The target was a bacterial response regulator, or one domain of it: MSKQKRILIIEDDVYIRDLYAEILGEAGYDVATAVDGEEGLVKAKIGGYHLILLDVMMPKLDGLGVLHGLQQNPPQNPNGQVILLTNLAQDEVVQEALKTGANDFVIKSDLNPQELLTRLESYLT

The starting nanobody, numbered sequentially along its chain, was: QLQLVESGGGLVQAGGSMRLSCAASRNADFIHSGWHRQAPGKQRELVAKIVQGLTLYADSVKGRFTISRDNTKNTVYLQMNSLKVEDTAVYYCAALNYGNPPPYWGQGTQVTVSS

Predicted complex (target, then binder):
Amino acid sequence: MSKQKRILIIEDDVYIRDLYAEILGEAGYDVATAVDGEEGLVKAKIGGYHLILLDVMMPKLDGLGVLHGLQQNPPQNPNGQVILLTNLAQDEVVQEALKTGANDFVIKSDLNPQELLTRLESYLT
Amino acid sequence: QLQLVESGGGLVQAGGSMRLSCAASRNADFIHSGWHRQAPGKQRELVAKIVQGLTLYADSVKGRFTISRDNTKNTVYLQMNSLKVEDTAVYYCAALNYGNPPPYWGQGTQVTVSS
């Protein structure tokens, strides 16, 4: 029996957060959410997520801040890949995050729901 | 199974140039390709990385090193110019294949820069 994959979505935009959680939940994944970087970092430090979706631009603690926090205090149970959610690929914050521990990025406006699901599942297989 | 083989290392004089190659054993997703290095007694550090066409460099090599790839040959390159003694290290190729952390690593190739 295959173990259910665990996904953490750290995204302050309620529409994007709910949409992504619905798509992934309907596909059978165990989805947790966080509404900002402070909540996201607390959850990510617990560890054991097979995939973390991390919004780059958030108030309070942004995506780079979450990555720095994980780098300073990595969880005992390591997480899988960290995928940035961004509107712009060439943003300096995106580039710095990719050097700080993020594995890849997704441009939020480029993918319809089916393309999004296919792309995210590629990070889990 | 994906395997990465580095080549091109060796001895070079300070100020010189060298090109490292990393060949993949099969046609693989090279969306995330990178070079890391480890000097004696130090931790492995990022040198250069390609993510979806973006090229990223450590500050210590920016302007001197260039990462590139040739998808027709399943090969990633690191062009190293203006080499310094501080660049002496074992250089490792890394590729991230979708769905499987951690990244795949090669066995490494030694680069030695003499003064």
């Amino acid at each position: 029996m295959s173990k259910q994959k665990r996904i953490l979505i750290i995204e302050d935009d309620v529409y994007i957060r709910d949409l992504y959680a619905e798509i992934l939940g309907e596909a059978g994944y165990d989805v947790a959410t966080a509404v900002d970087g402070e909540e996201g970092l607390v959850k990510a430090k617990i560890g054991g997520y097979h995939l973390i979706l991390l919004d780059v631009m958030m108030p309070k603690l942004d995506g780079l801040g979450v990555l720095h926090g994980l780098q300073q205090n990595p969880p005992q149970n390591p997480n899988g890949q960290v995928i940035l959610l961004t509107n712009l690929a060439q943003d300096e914050v995106v580039q710095e995050a990719l050097k700080t521990g993020a594995n890849d990025f997704v441009i939020k406006s480029d993918l319809n729901p089916q393309e999004l699901l296919t792309r995210l599942e590629s990070y889990l297989t | 199974q994906l395997q990465l083989v580095e080549s091109g290392g060796g001895l070079v004089q300070a100020g010189g140039s060298m090109r490292l190659s990393c060949a993949a054993s099969r046609n693989a997703d090279f969306i995330h390709s990178g070079w890391h290095r480890q000097a004696p007694g130090k931790q492995r550090e990022l040198v250069a990385k390609i993510v979806q066409g973006l090229t990223l460099y450590a500050d210590s090599v920016k302007g001197r090193f260039t990462i590139s790839r040739d998808n027709t040959k399943n090969t990633v390159y690191l062009q190293m110019n203006s080499l310094k003694v501080e660049d002496t290290a074992v250089y490792y190729c890394a590729a991230l294949n979708y769905g499987n952390p951690p990244p795949y690593w090669g066995q490494g190739t030694q680069v030695t820069v003499s003064s």

Every structure and binding outcome here was computed, and none was measured.

The first mutant carried Q52S, in CDR2 of the binder. Q52 had rested against target D104 and F105, hydrogen bonding to D104 and to the backbone of F105. Predicted affinity fell relative to the starting design, which remained the template for further replacements. The mutant could not be placed reliably on the target. Serine may have been too short to span both target residues as glutamine did.

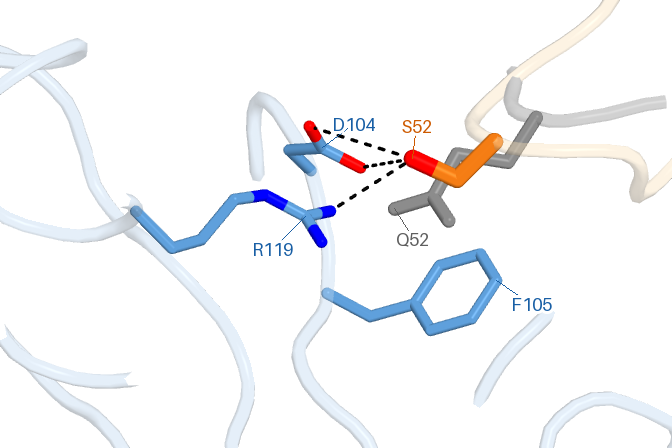
Q52S beside target D104, F105 and R119, with the old side chain in gray, the new one in orange and target residues in blue. In every panel, a dashed line is a polar contact in that particular model; only those that persist from model to model count as bonds in the text.

V51Y replaced the neighbouring CDR2 valine, which had sat against target L98, D104 and F105. Against the template, it likely lost on predicted binding, and V51 stayed. No dependable binding pose emerged. A compact, branched side chain suited this partly hydrophobic patch, and a tyrosine ring was probably too large for it.

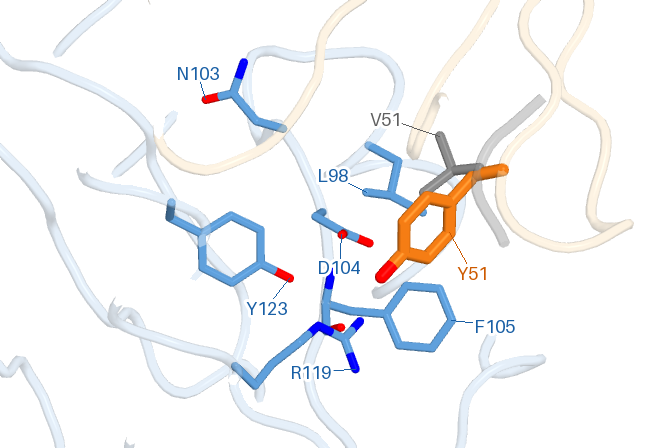
V51Y laid onto the template's pose, among target L98, N103, D104, F105, R119 and Y123.

L54Y changed a CDR2 leucine that had leaned on target F105. The replacement was predicted to make the nanobody a poorer binder than the template, and it was dropped. The mutant's position on the target was uncertain. Although aromatic rings can stack, the rigid, polar-tipped tyrosine may have fitted beside F105 less easily than leucine.

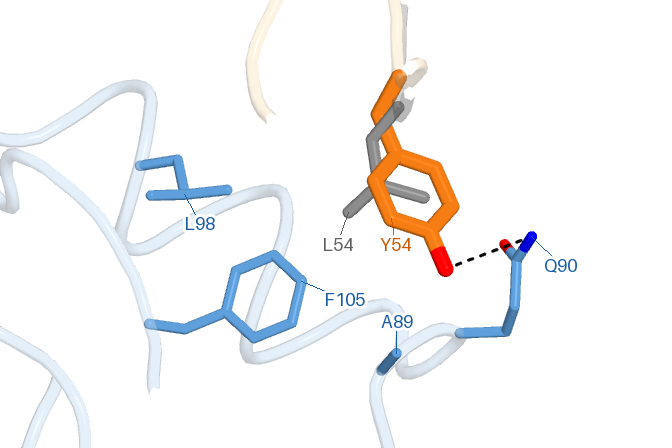
L54Y near target A89, Q90, L98 and F105.

The binder was next altered by P102S, at a CDR3 position with no lasting target contact. Its modelled grip tightened, and the mutant became the template. Serine made no lasting contact either, but elsewhere binder I31 now met target Y123, binder H32 packed against target N103, and the backbone of binder N100 hydrogen bonded to target Q81. Removing one proline from a run of three may have freed the loop to settle against the target.

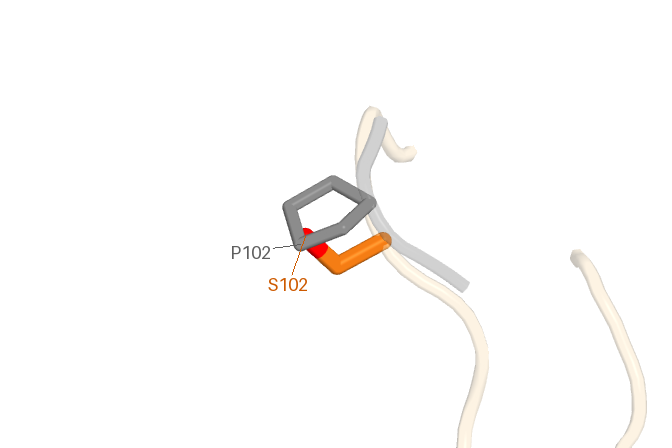
P102S, with no target residue close enough to be drawn.

Q52S was then made on the template carrying P102S, where Q52 still packed against and hydrogen bonded to target D104 and F105. Set against that template, the mutant was about indistinguishable in predicted binding, and Q52 was retained. Serine kept a hydrogen bond to D104 and contact with F105, but lost the packing on D104 and the bond to the F105 backbone. The contacts gained with P102S may have cushioned that loss in this particular background.

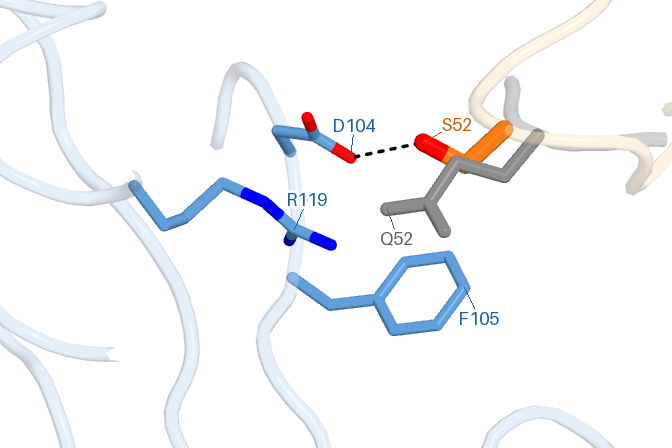
Q52S in the P102S background, beside target D104, F105 and R119.

G99S added a side chain to a CDR3 glycine that had formed a backbone-to-backbone hydrogen bond with target S122. In the predictions, this mutant performed far worse than the template and was set aside. It had no well-defined pose. Glycine permits close approaches and backbone angles that other residues resist, so even serine may have distorted the loop where it met the end of the target helix.

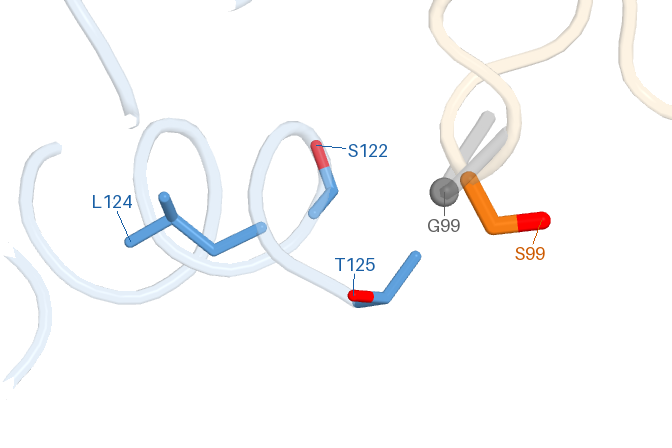
G99S near target S122, L124 and T125.

K49F replaced a CDR2 lysine that had hydrogen bonded to the backbone of target L98. Computed affinity fell steeply relative to the template, so K49 was kept. No trustworthy complex was obtained. Lysine can donate a hydrogen bond to an exposed backbone carbonyl, whereas phenylalanine cannot, and its ring probably added awkward bulk as well.

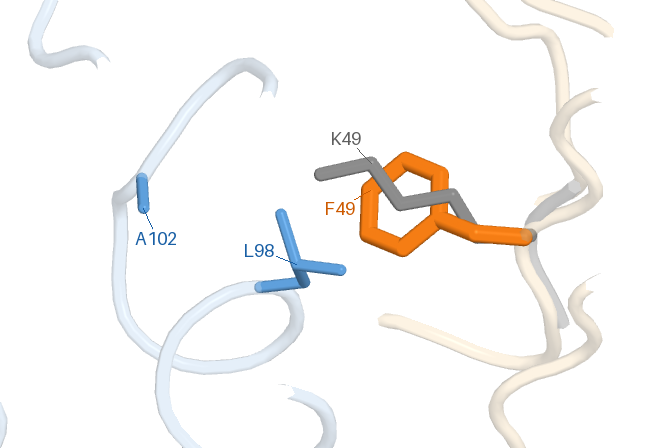
K49F laid onto the template's pose, beside target L98 and A102.

Q52L put a hydrocarbon side chain in place of the CDR2 amide that had bonded to target D104 and the F105 backbone. Against the template, it likely lost on predicted binding by a wide margin, and it was not carried forward. Its placement was unresolved. Leucine could preserve none of the side-chain hydrogen bonding, and it may have covered the D104 carboxylate without offering a polar partner.

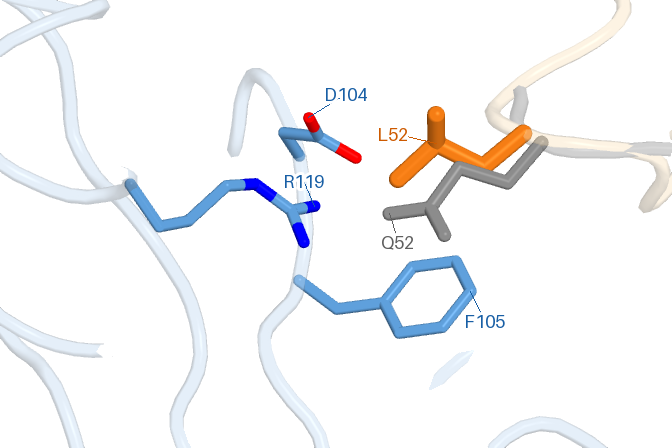
Q52L laid onto the template's pose, beside target D104, F105 and R119.

Q52K placed a positive charge at the same position, where glutamine had bridged target D104 and F105. The replacement was predicted to make the nanobody a much poorer binder than the template, and it was discarded. No convincing pose supported a salt bridge to D104. Lysine cannot accept a hydrogen bond as an amide can, and nearby target R119 may also have opposed its charge.

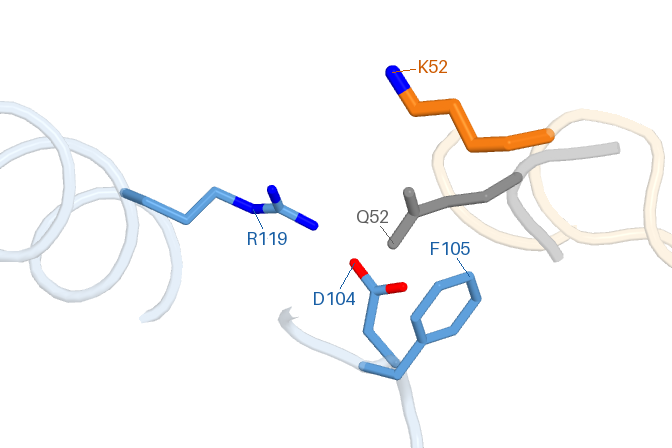
Q52K laid onto the template's pose, with target D104, F105 and R119.

H32S altered a CDR1 histidine that, in the current template, lay against target N103. The binder's predicted grip tightened, and H32S joined P102S in the template. Serine held no steady contact in this mutant, while the backbone of binder N97 gained a hydrogen bond to target Q81. A smaller residue at position 32 may have left room for CDR3 to approach the target.

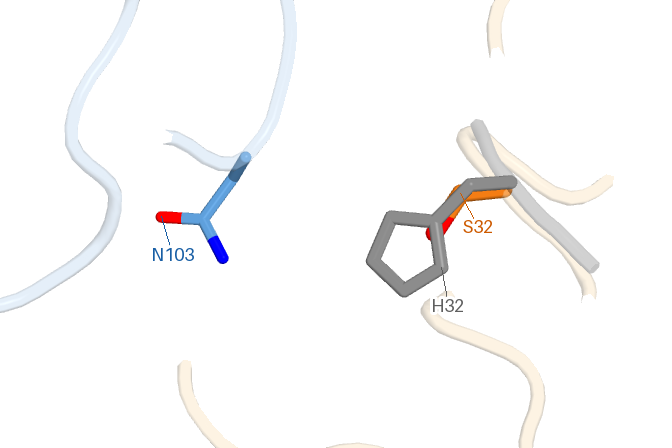
H32S beside target N103.

L56F enlarged a CDR2 leucine that had nestled against Q95, L98 and K99 on a target helix. Compared with the template, its computed binding was markedly inferior, and L56 remained. The mutant could not be positioned with confidence. Leucine appeared to match the surface formed by L98 and the aliphatic parts of Q95 and K99, where a broad, flat ring may not have fitted.

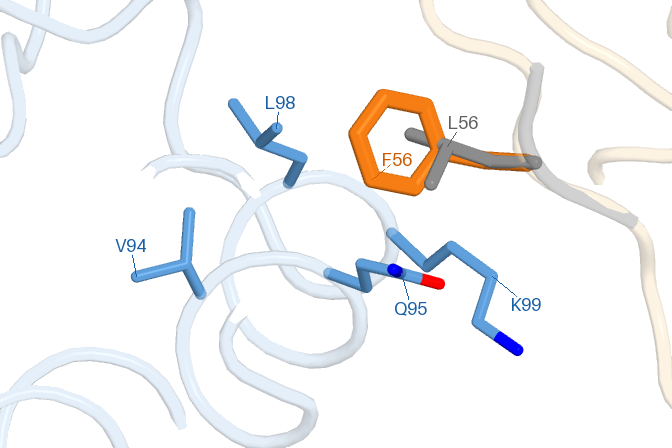
L56F laid onto the template's pose, against target V94, Q95, L98 and K99.

G99Q changed the CDR3 glycine, which by now only grazed target Q81 and the stretch from S122 to T125. The mutant was predicted to perform far worse than the template and was not kept. Glutamine merely brushed T125, and the other light contacts disappeared. Taken with G99S, this suggested that the loop needed glycine's small size or backbone freedom, however slight its contacts looked.

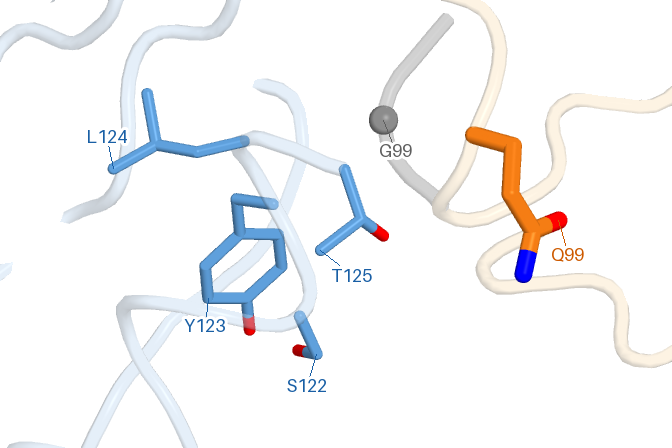
G99Q near target S122, Y123, L124 and T125.

L54G removed the side chain of a CDR2 leucine that, in this template, rested on target Q95. Expected affinity dropped sharply, and the template was unchanged. No reliable pose was found. Glycine probably gave up hydrophobic packing and made the loop more mobile. Since tyrosine had also lost ground here, the position seemed to favor a medium-sized aliphatic residue.

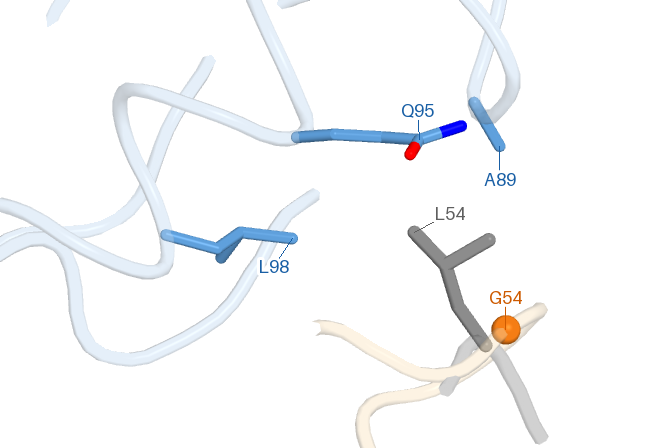
L54G laid onto the template's pose, near target A89, Q95 and L98.

L96P replaced a leucine near the start of CDR3 that had touched target N103. Against the template, it likely won on predicted binding, and it was carried forward with H32S and P102S. Proline itself had no persistent contact, but the interface shifted around it. Binder Y98 now packed against target Q81, binder P101 met target P78, and the backbones of binder G99 and target Y123 formed a hydrogen bond. Meanwhile, binder I31 left target D104 and Y123, and binder N97 lost its backbone bond to Q81. Proline may have held CDR3 in a shape whose gains outweighed those losses.

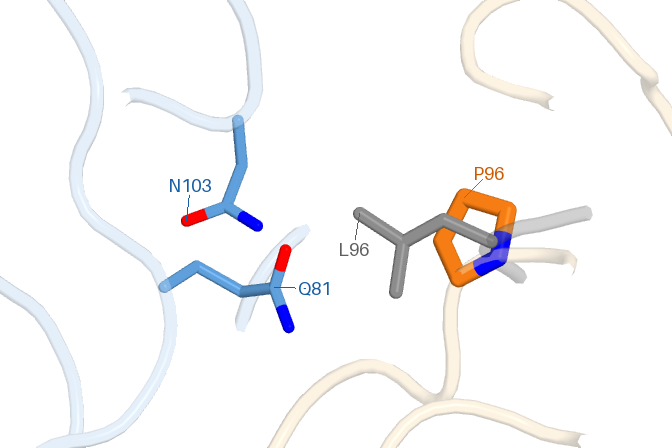
L96P beside target Q81 and N103.

Q52S was made on the H32S+L96P+P102S template, in which Q52 had the same packing and hydrogen bonds with target D104 and F105 as before. Here it was predicted to make the nanobody a far poorer binder, and Q52 stayed. Serine again bonded to D104 and touched F105, while giving up the D104 packing and the F105 backbone bond. Binder N100 also lost its backbone bond to target Q81. The same local contacts had earlier accompanied a tie, so the cost of serine apparently depended on the rest of the binder, perhaps on how CDR3 was seated.

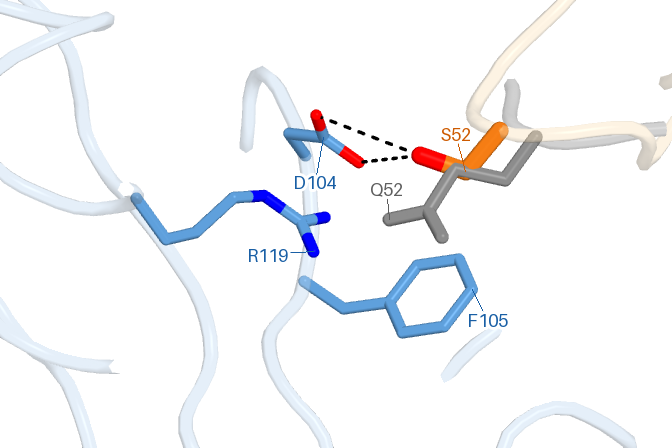
Q52S in the H32S+L96P+P102S background, beside target D104, F105 and R119.

S33M altered a CDR1 serine that had no stable contact with the target. The modelled grip tightened, and the replacement was kept. Methionine made no stable target contact either, yet binder P96 now packed against target Q81, binder N97 regained its backbone bond to Q81, and binder Y98 reached target L124. The longer, hydrophobic side chain may have supported CDR3 from within the nanobody, although the target contacts alone did not establish this.

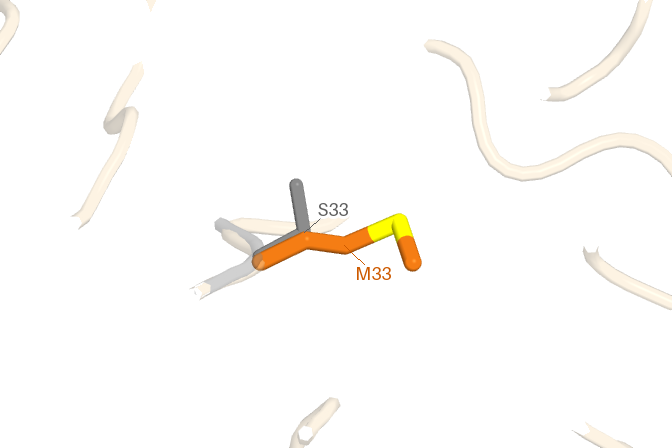
S33M, with no target residue near enough to be shown.

The best design overall was H32S+S33M+L96P+P102S. Its predicted binding ranked far above that of the starting nanobody, and its interface was modelled with confidence.

Its sequence was: QLQLVESGGGLVQAGGSMRLSCAASRNADFISMGWHRQAPGKQRELVAKIVQGLTLYADSVKGRFTISRDNTKNTVYLQMNSLKVEDTAVYYCAAPNYGNPSPYWGQGTQVTVSS

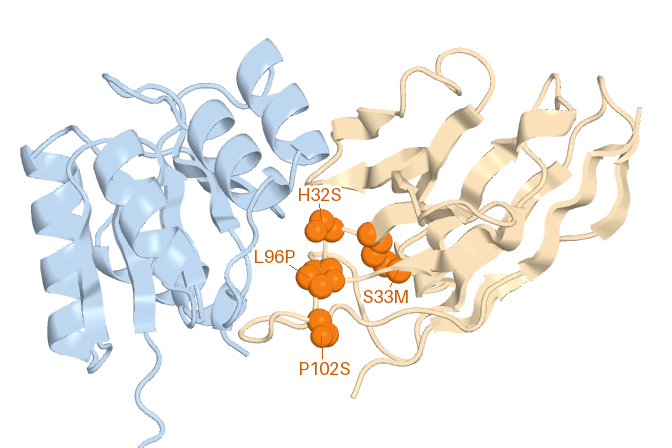
The final complex, with the target in pale blue, the binder in pale orange and the side chains of H32S+S33M+L96P+P102S as orange spheres.

The predictions favored a binder anchored by CDR2 on the target surface from Q95 to F105. Binder V51, L54 and L56 supplied modest aliphatic side chains for packing, K49 donated hydrogen bonds to the backbone of target L98 and A102, and the Q52 amide bridged target D104 and the F105 backbone. Binder L46 and the backbone of Y57 also engaged target K99, though neither was varied.

They also favored a CDR3 seated closely around target Q81, which bonded to the backbones of binder N97, G99 and N100. Binder Y98 lay against target Q81, Y123 and L124, and binder P101 against target P78. This arrangement appeared to benefit from residues that shaped the binder: proline at 96, serine at 102, methionine at 33 and a small serine at 32, which in the final model bonded to the backbone of target N103.

Within the binder, the predictions argued against aromatic replacements at 49, 51, 54 and 56, glycine at 54, and an added side chain at 99. At 52 they disfavored leucine and lysine and tolerated serine in only one background, leaving glutamine as the preferred residue.